# Substitutions in a nanobody against RraB

Target, ribonuclease E inhibitor RraB from Sphingomonadaceae: MVGAAVIDAVADVEIRWQSHVVTLFDENAEVLRGMRDRGVDLDVERTVDFSHIFPTERDAHNFIQACSKAGFAAVKTTVADMDDFDVTVSKAMTPSCVQISETEDLLGKLASRHNGRADGWGFWSN

Starting nanobody, numbered sequentially rather than by an antibody scheme: QVQLQESGGGLVQAGGSLRLSCAASRSDWSIYDANWYRQPPGMQRELVATIGGDGSTKYADSVKGRFTISRDRARNTVYLQMNSLKPEDTGVYYCNAAFLVGGFIWAGSYWGQGTQVTVSS

The two are predicted to dock like this:
Amino acid sequence: MVGAAVIDAVADVEIRWQSHVVTLFDENAEVLRGMRDRGVDLDVERTVDFSHIFPTERDAHNFIQACSKAGFAAVKTTVADMDDFDVTVSKAMTPSCVQISETEDLLGKLASRHNGRADGWGFWSN
Amino acid sequence: QVQLQESGGGLVQAGGSLRLSCAASRSDWSIYDANWYRQPPGMQRELVATIGGDGSTKYADSVKGRFTISRDRARNTVYLQMNSLKPEDTGVYYCNAAFLVGGFIWAGSYWGQGTQVTVSS
Repeated sequence: MVGAAVIDAVADVEIRWQSHVVTLFDENAEVLRGMRDRGVDLDVERTVDFSHIFPTERDAHNFIQACSKAGFAAVKTTVADMDDFDVTVSKAMTPSCVQISETEDLLGKLASRHNGRADGWGFWSN
Repeated sequence: QVQLQESGGGLVQAGGSLRLSCAASRSDWSIYDANWYRQPPGMQRELVATIGGDGSTKYADSVKGRFTISRDRARNTVYLQMNSLKPEDTGVYYCNAAFLVGGFIWAGSYWGQGTQVTVSS
């Protein structure tokens, strides 16, 4: 009885973690398939921008420093009419679903440690 | 940067119909691809329907023949027509979209707050 309950708890954690990553991958796969169907060339390297929003300037600053330590280039984007603070992380990649989703997940988790959240990703279509 | 707003949910008896809407907060952010997801009580979010930039559609097996996704480009709005509703269709329905802004494509975490659909037996 006790051993079964412990095993179930461990399985639930693994399923939750895997479900989170799979969900991002599945969402991005549908988006990228649509882009390819419309003729966007996804087989060339592009600069992909990942946007993040923070409630305070201090939070945004701390995220930028954490990104730098992790080897990412991050730039605070100031929006004059908003209370939120935006930070864009740019990374050169061939925009595969795996690279987009893993980068979005990694940066989103890092942002959440500083009270922020991911706010999309993008690139110039041509 | 952009907000999506779902609407059209409510309480309906089994066999009934509802039409959900998903509108973008900015007209200069054209909906490019869009998806409807739902989250049944106590379960994880699941994909229901997709519409691509070319108008192609895909549906979960559980809703094929009953649900129709469509897009009105003039209103920058995506719809989910839900017919022959079953209690199993109960949940919070979310839309997600990618956008075209000039030559820049934005995607990822653009979700609405959701709209509740409750189907009573």

Every structure and outcome reported here came from a model's prediction, not from an experiment.

## Step 1: Binder position 32

With histidine in place of Tyr32 in CDR1, the binder was predicted to grip the target about as tightly as the starting design, which remained the baseline. Histidine kept the hydrogen bond and packing with target Arg38 but lost contact with target Met35. A smaller polar ring apparently sufficed.

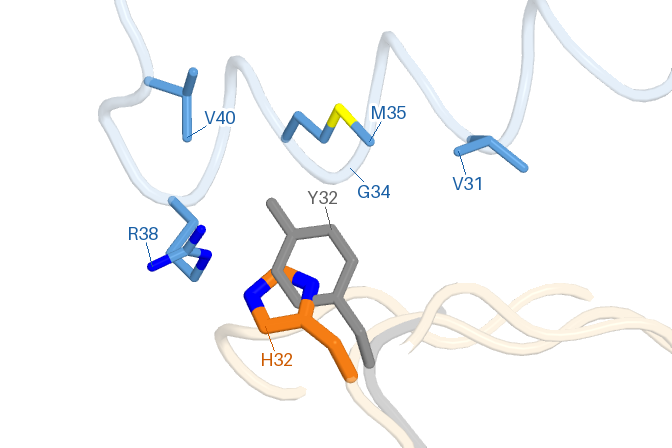
Histidine (orange) in place of Tyr32 (gray), with target residues including Met35 and Arg38 in blue. Here and below, any dashes link polar atoms that lie close in one sampled model; some don't hold up in repeat predictions, and the text doesn't count them.

## Step 2: Binder position 53

By the model's reckoning, serine in place of Gly53 in CDR2 made a stronger binder than the baseline. Glycine had made no lasting contact, and serine only grazed target Arg38. However, binder Asp33 and Asp54 both gained salt bridges to that arginine, while binder Tyr32 lost its packing against target Met35. Serine, being less flexible, may have settled the loop around Arg38. It was carried forward.

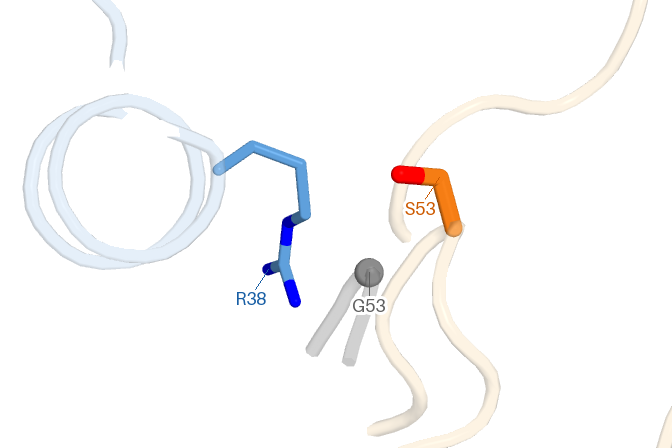
Serine in place of Gly53, beside target Arg38.

## Step 3: Binder positions 104 and 109

Tyrosine in place of Phe104 and glycine in place of Ser109, both in CDR3, made no appreciable difference to predicted complex formation. Tyrosine kept the ring's packing along target Gly122 to Trp124 and added hydrogen bonds to target Asp49 and the Gly122 backbone. Glycine gave up serine's hydrogen bond to target Glu104, and binder Tyr110 lost its hold on target Asp119 and Gly120. Gains and losses may have cancelled, and the baseline stood.

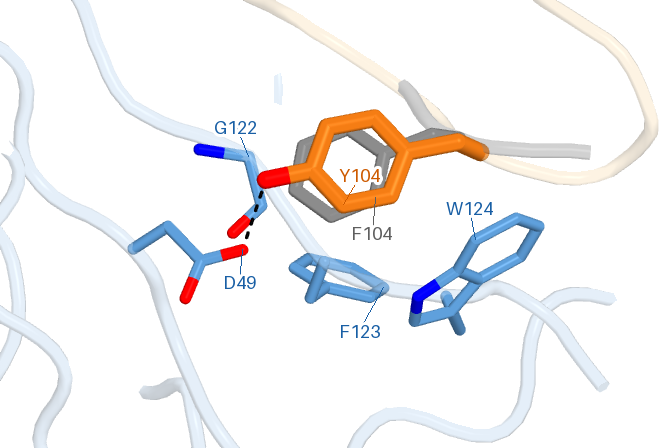
Tyrosine in place of Phe104, with target Asp49, Gly122, Phe123 and Trp124.

## Step 4: Binder positions 104 and 107

There was reason to expect that tyrosine in place of Phe104, with valine in place of Ala107, made binding stronger. The tyrosine again hydrogen-bonded to target Asp49. Valine preserved the backbone pairing with target Trp121 and also reached target Val31, a suitably hydrophobic partner on a helix. The target's Asp119 backbone now bonded to binder Ser109 instead of Tyr110, and binder Tyr37 came against target Glu27. Both substitutions entered the baseline, though neither could be credited alone.

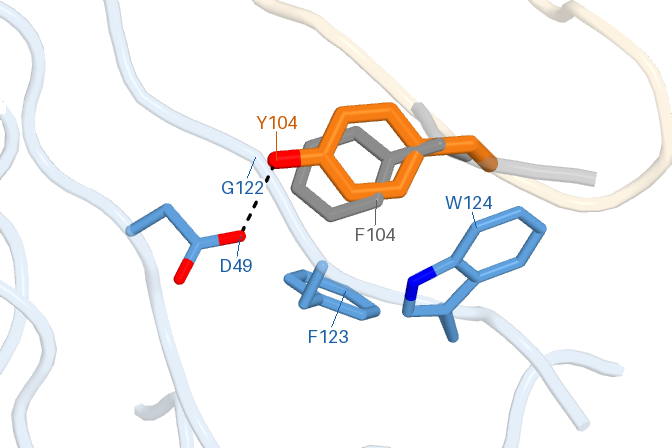
Tyrosine in place of Phe104, near target Asp49 and Gly122 to Trp124.

## Step 5: Binder positions 33 and 109

Asparagine in place of Asp33 and histidine in place of Ser109: a worse binder in the prediction. The neutral asparagine lost the salt bridge to target Arg38 and the packing against target Gly34. Histidine hydrogen-bonded to target Glu27 and Glu104, but its backbone no longer paired with target Asp119. Either position could have been responsible, and both substitutions were dropped.

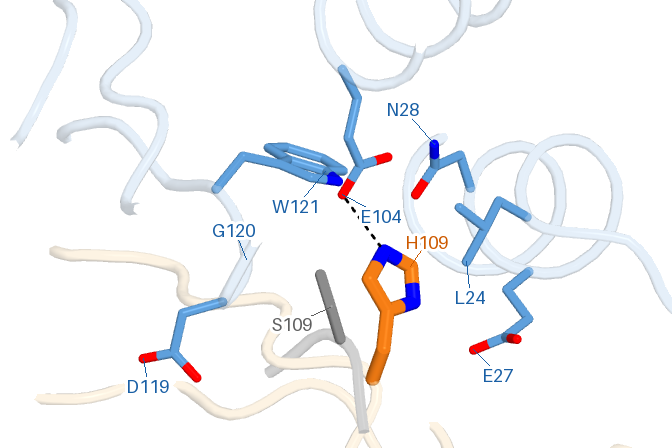
Histidine in place of Ser109, with target Leu24, Glu27, Glu104 and Asp119.

## Step 6: Binder position 109

Once alanine stood in place of Ser109, the modelled grip was about as tight as the baseline's. Alanine lacked the hydrogen bond to target Glu104 but still lay against target Ala118 and paired with the Asp119 backbone. The serine hydroxyl therefore seemed dispensable, though serine stayed in the baseline.

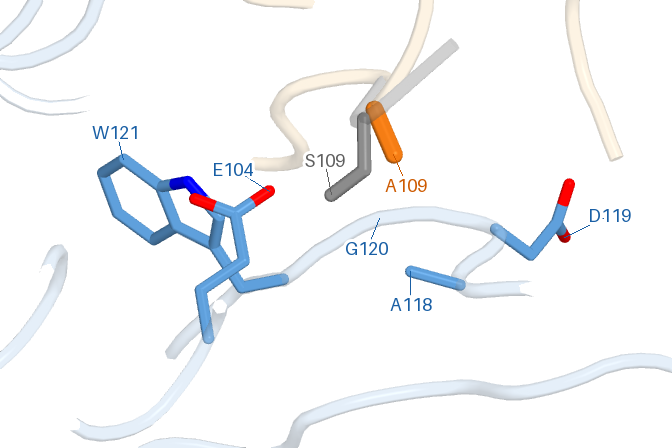
Alanine in place of Ser109, with target Glu104, Ala118 and Asp119.

## Step 7: Binder position 33

The model judged the variant with tryptophan in place of Asp33 a weaker binder than the baseline. The indole rested against target Glu30 and Val31, whereas aspartate had touched target Gly34 and formed a salt bridge with Arg38. As in step 5, removing the charge accompanied a loss, suggesting that extra bulk could not replace the ion pair. Aspartate was retained.

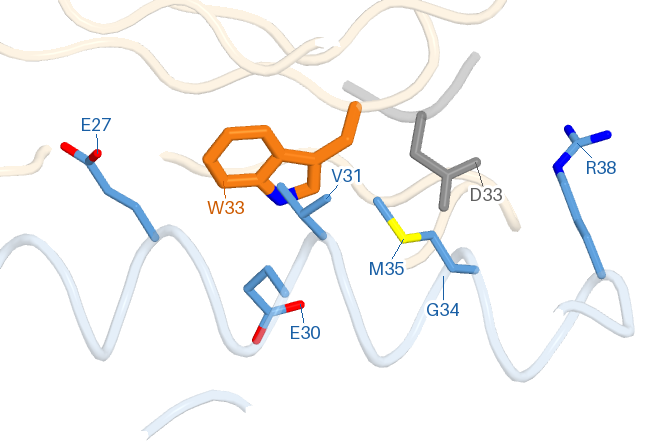
Tryptophan in place of Asp33, with target Glu30, Val31, Gly34 and Arg38.

## Step 8: Binder positions 102 and 106

Proline in place of Gly102 and phenylalanine in place of Trp106 brought a large loss in predicted complex formation. Phenylalanine stayed against target Gly120 and Trp121 but no longer reached Ser51 or Asp119. Proline merely brushed target Trp124, where glycine had made no stable contact. Its rigid ring may have strained CDR3 just before the stretch that paired with the target's strand, but this step could not separate the two effects. Neither substitution was kept.

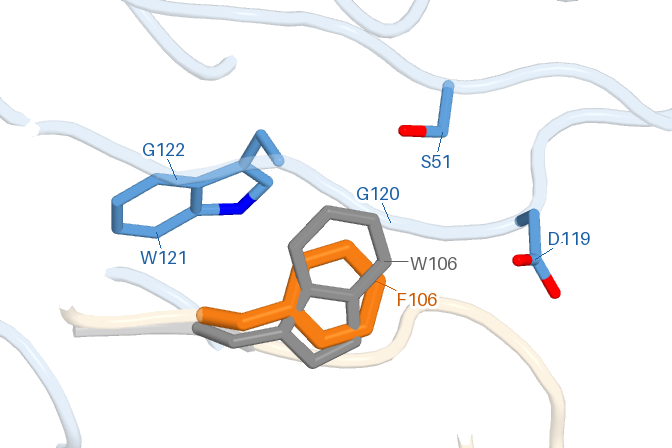
Phenylalanine in place of Trp106, with target Ser51, Asp119, Gly120 and Trp121.

## Step 9: Binder positions 104 and 108

Asparagine in place of Tyr104, with tyrosine in place of Gly108, was expected to make binding much weaker. Asparagine retained only the packing against target Trp124, losing target Asp49, Gly122 and Phe123. The new tyrosine scarcely met the target, and neighbouring binder Ser109 lost its backbone bond to target Asp119. Both the missing ring and the disturbed pairing plausibly contributed. The baseline was unchanged.

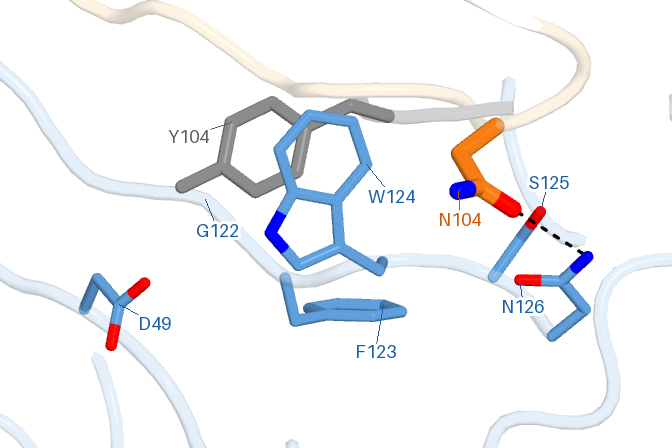
Asparagine in place of Tyr104, with target Asp49 and Gly122 to Asn126.

## Step 10: Binder position 104

Methionine in place of Tyr104: a worse binder, as computed. Methionine touched the same target residues but made no hydrogen bond to target Asp49. The pose also shifted, and binder Tyr32 and Tyr37 lost their packing against target Arg38 and Glu27, respectively. A flexible hydrophobic chain seemed a poor stand-in for the flat ring, and tyrosine stayed.

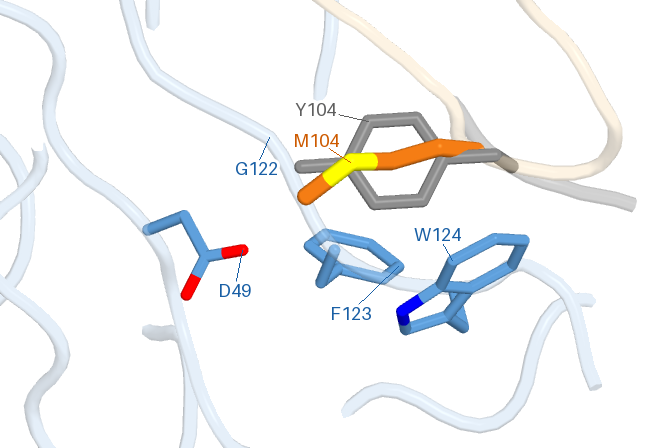
Methionine in place of Tyr104, with target Asp49, Gly122, Phe123 and Trp124.

## Step 11: Binder positions 53 and 104

With glycine back in place of Ser53 and leucine in place of Tyr104, the binder was predicted to hold the target far more loosely. In the baseline, Ser53 by now hydrogen-bonded to target Arg38, and glycine forfeited that bond. Leucine met target Phe123 and Trp124 but missed Asp49 and Gly122. The backbone bond between binder Ser109 and target Asp119 also disappeared. Steps 2 and 10 suggested a cost at both positions, and the pair was discarded.

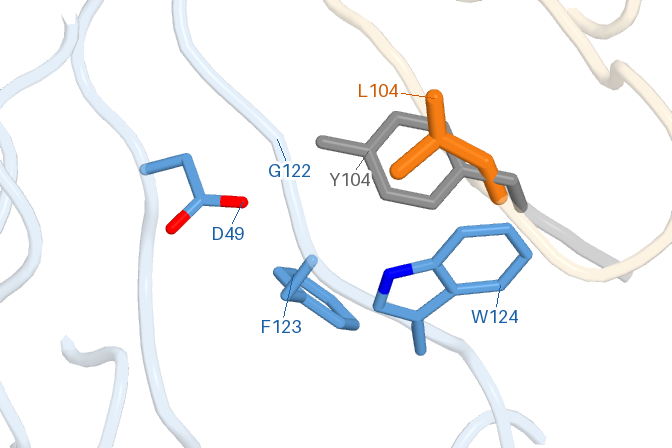
Leucine in place of Tyr104, with target Asp49, Gly122, Phe123 and Trp124.

## Step 12: Binder positions 35 and 53

By the model's estimate, glycine in place of Asn35 and asparagine in place of Ser53 gave about as good a binder as the baseline. Asn35 in CDR1 had only skimmed target Glu30 and Val31, and neither new residue made a persistent contact. The direct bond from position 53 to target Arg38 thus appeared inessential, consistent with serine having helped through loop shape. Neither substitution was adopted.

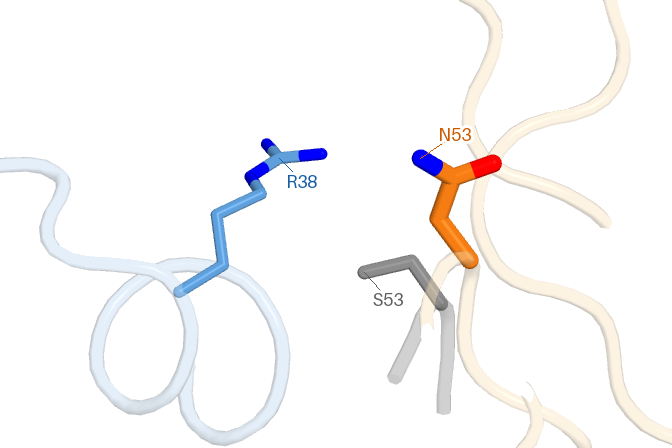
Asparagine in place of Ser53, with target Arg38.

## Step 13: Binder positions 32 and 105

Leucine in place of Tyr32 and valine in place of Ile105 had little consequence for predicted complex formation. Leucine still leaned on target Arg38 but not Met35. Valine lost the packing against target Ser125 while keeping target Met35 and the backbone bond to target Phe123. Smaller side chains seemed tolerable with that pairing intact. The baseline stood.

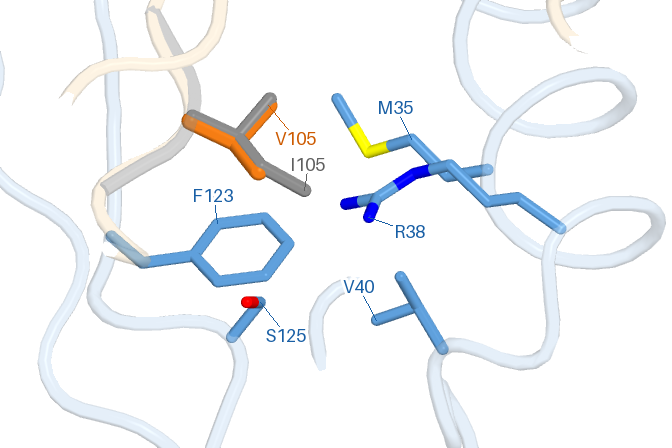
Valine in place of Ile105, with target Met35, Phe123 and Ser125.

## Step 14: Binder positions 52 and 109

There were grounds to expect that asparagine in place of Gly52, with glycine in place of Ser109, weakened binding. Position 52 in CDR2 only grazed target Arg38 in either form. Glycine at 109 lost the contacts with target Glu104 and Ala118, along with the backbone bond to target Asp119. Since alanine had preserved that bond at no evident cost, a loosened backbone was a plausible cause, although the asparagine could not be ruled out. Both were dropped.

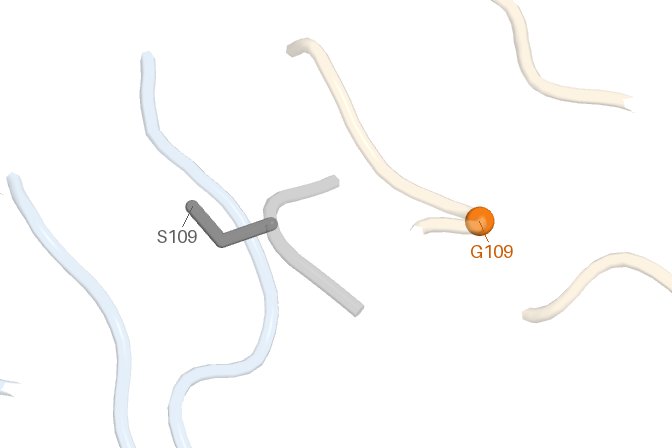
Glycine in place of Ser109, with the old binder laid onto the new pose and no target residue near enough to draw.

## Step 15: Binder positions 101 and 106

Arginine in place of Val101 and phenylalanine in place of Trp106: a better binder by prediction, and the new baseline. Neither residue at 101 in CDR3 made a stable target contact. Phenylalanine kept target Gly120 and Trp121 while giving up Ser51 and Asp119, so the contacts did not explain the gain. The result did point to proline as the likelier problem in step 8, although phenylalanine was never tried alone.

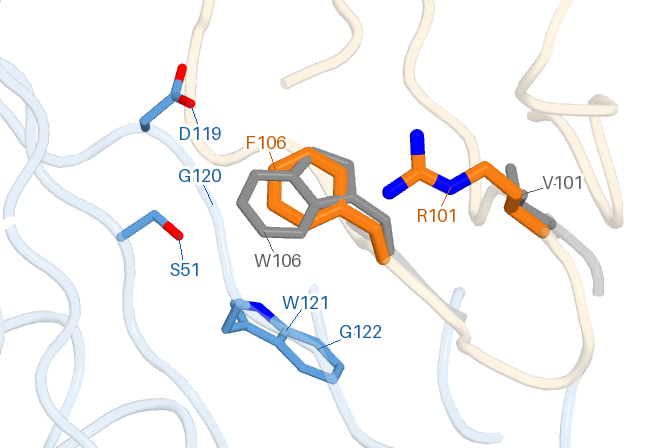
Phenylalanine in place of Trp106 and arginine in place of Val101, with target Ser51 and Asp119 to Gly122.

## The resulting design

The best design came from step 15 and was predicted to bind far better than the start, with moderate confidence in its modelled interface. It carried the new residues Ser53, Arg101, Tyr104, Phe106 and Val107.

Final sequence: QVQLQESGGGLVQAGGSLRLSCAASRSDWSIYDANWYRQPPGMQRELVATIGSDGSTKYADSVKGRFTISRDRARNTVYLQMNSLKPEDTGVYYCNAAFLRGGYIFVGSYWGQGTQVTVSS

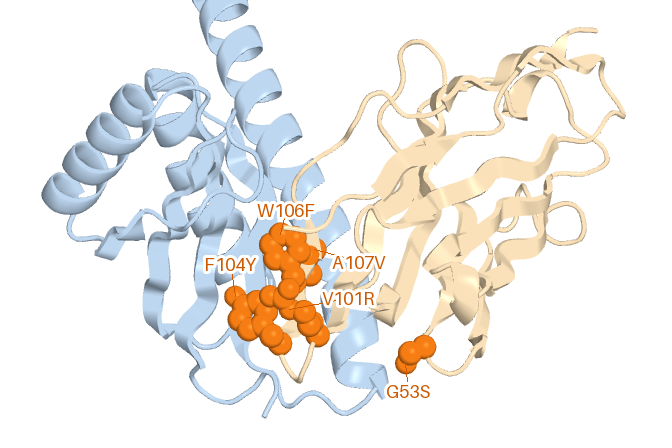
The final complex, with the target pale blue, the binder pale orange and side chains that differ from the start as orange spheres.

## What the predictions favored

The predictions favored a CDR3 running alongside the target's strand and adjoining loop, with binder positions 103, 105, 107 and 109 making backbone bonds to target Ser125, Phe123, Trp121 and Asp119. Position 104 did best with an aromatic ring, and tyrosine there bonded to target Asp49. Aliphatic side chains suited 105 and 107, facing target Met35 and Val31. Either tryptophan or phenylalanine could serve at 106, the latter alongside binder Arg101, and serine or alanine at 109.

On the helical side, the favored arrangement placed binder Asp33 and Asp54 around target Arg38, with serine preferred to glycine at 53. Binder framework residues Tyr37, Arg45 and Trp111 met target Glu27, though none was varied.

The predictions argued most directly against replacing the acid at binder position 33 or the ring at 104. Proline at 102, tyrosine at 108, asparagine at 52, and histidine or glycine at 109 also warranted caution, although each was tried only alongside another substitution.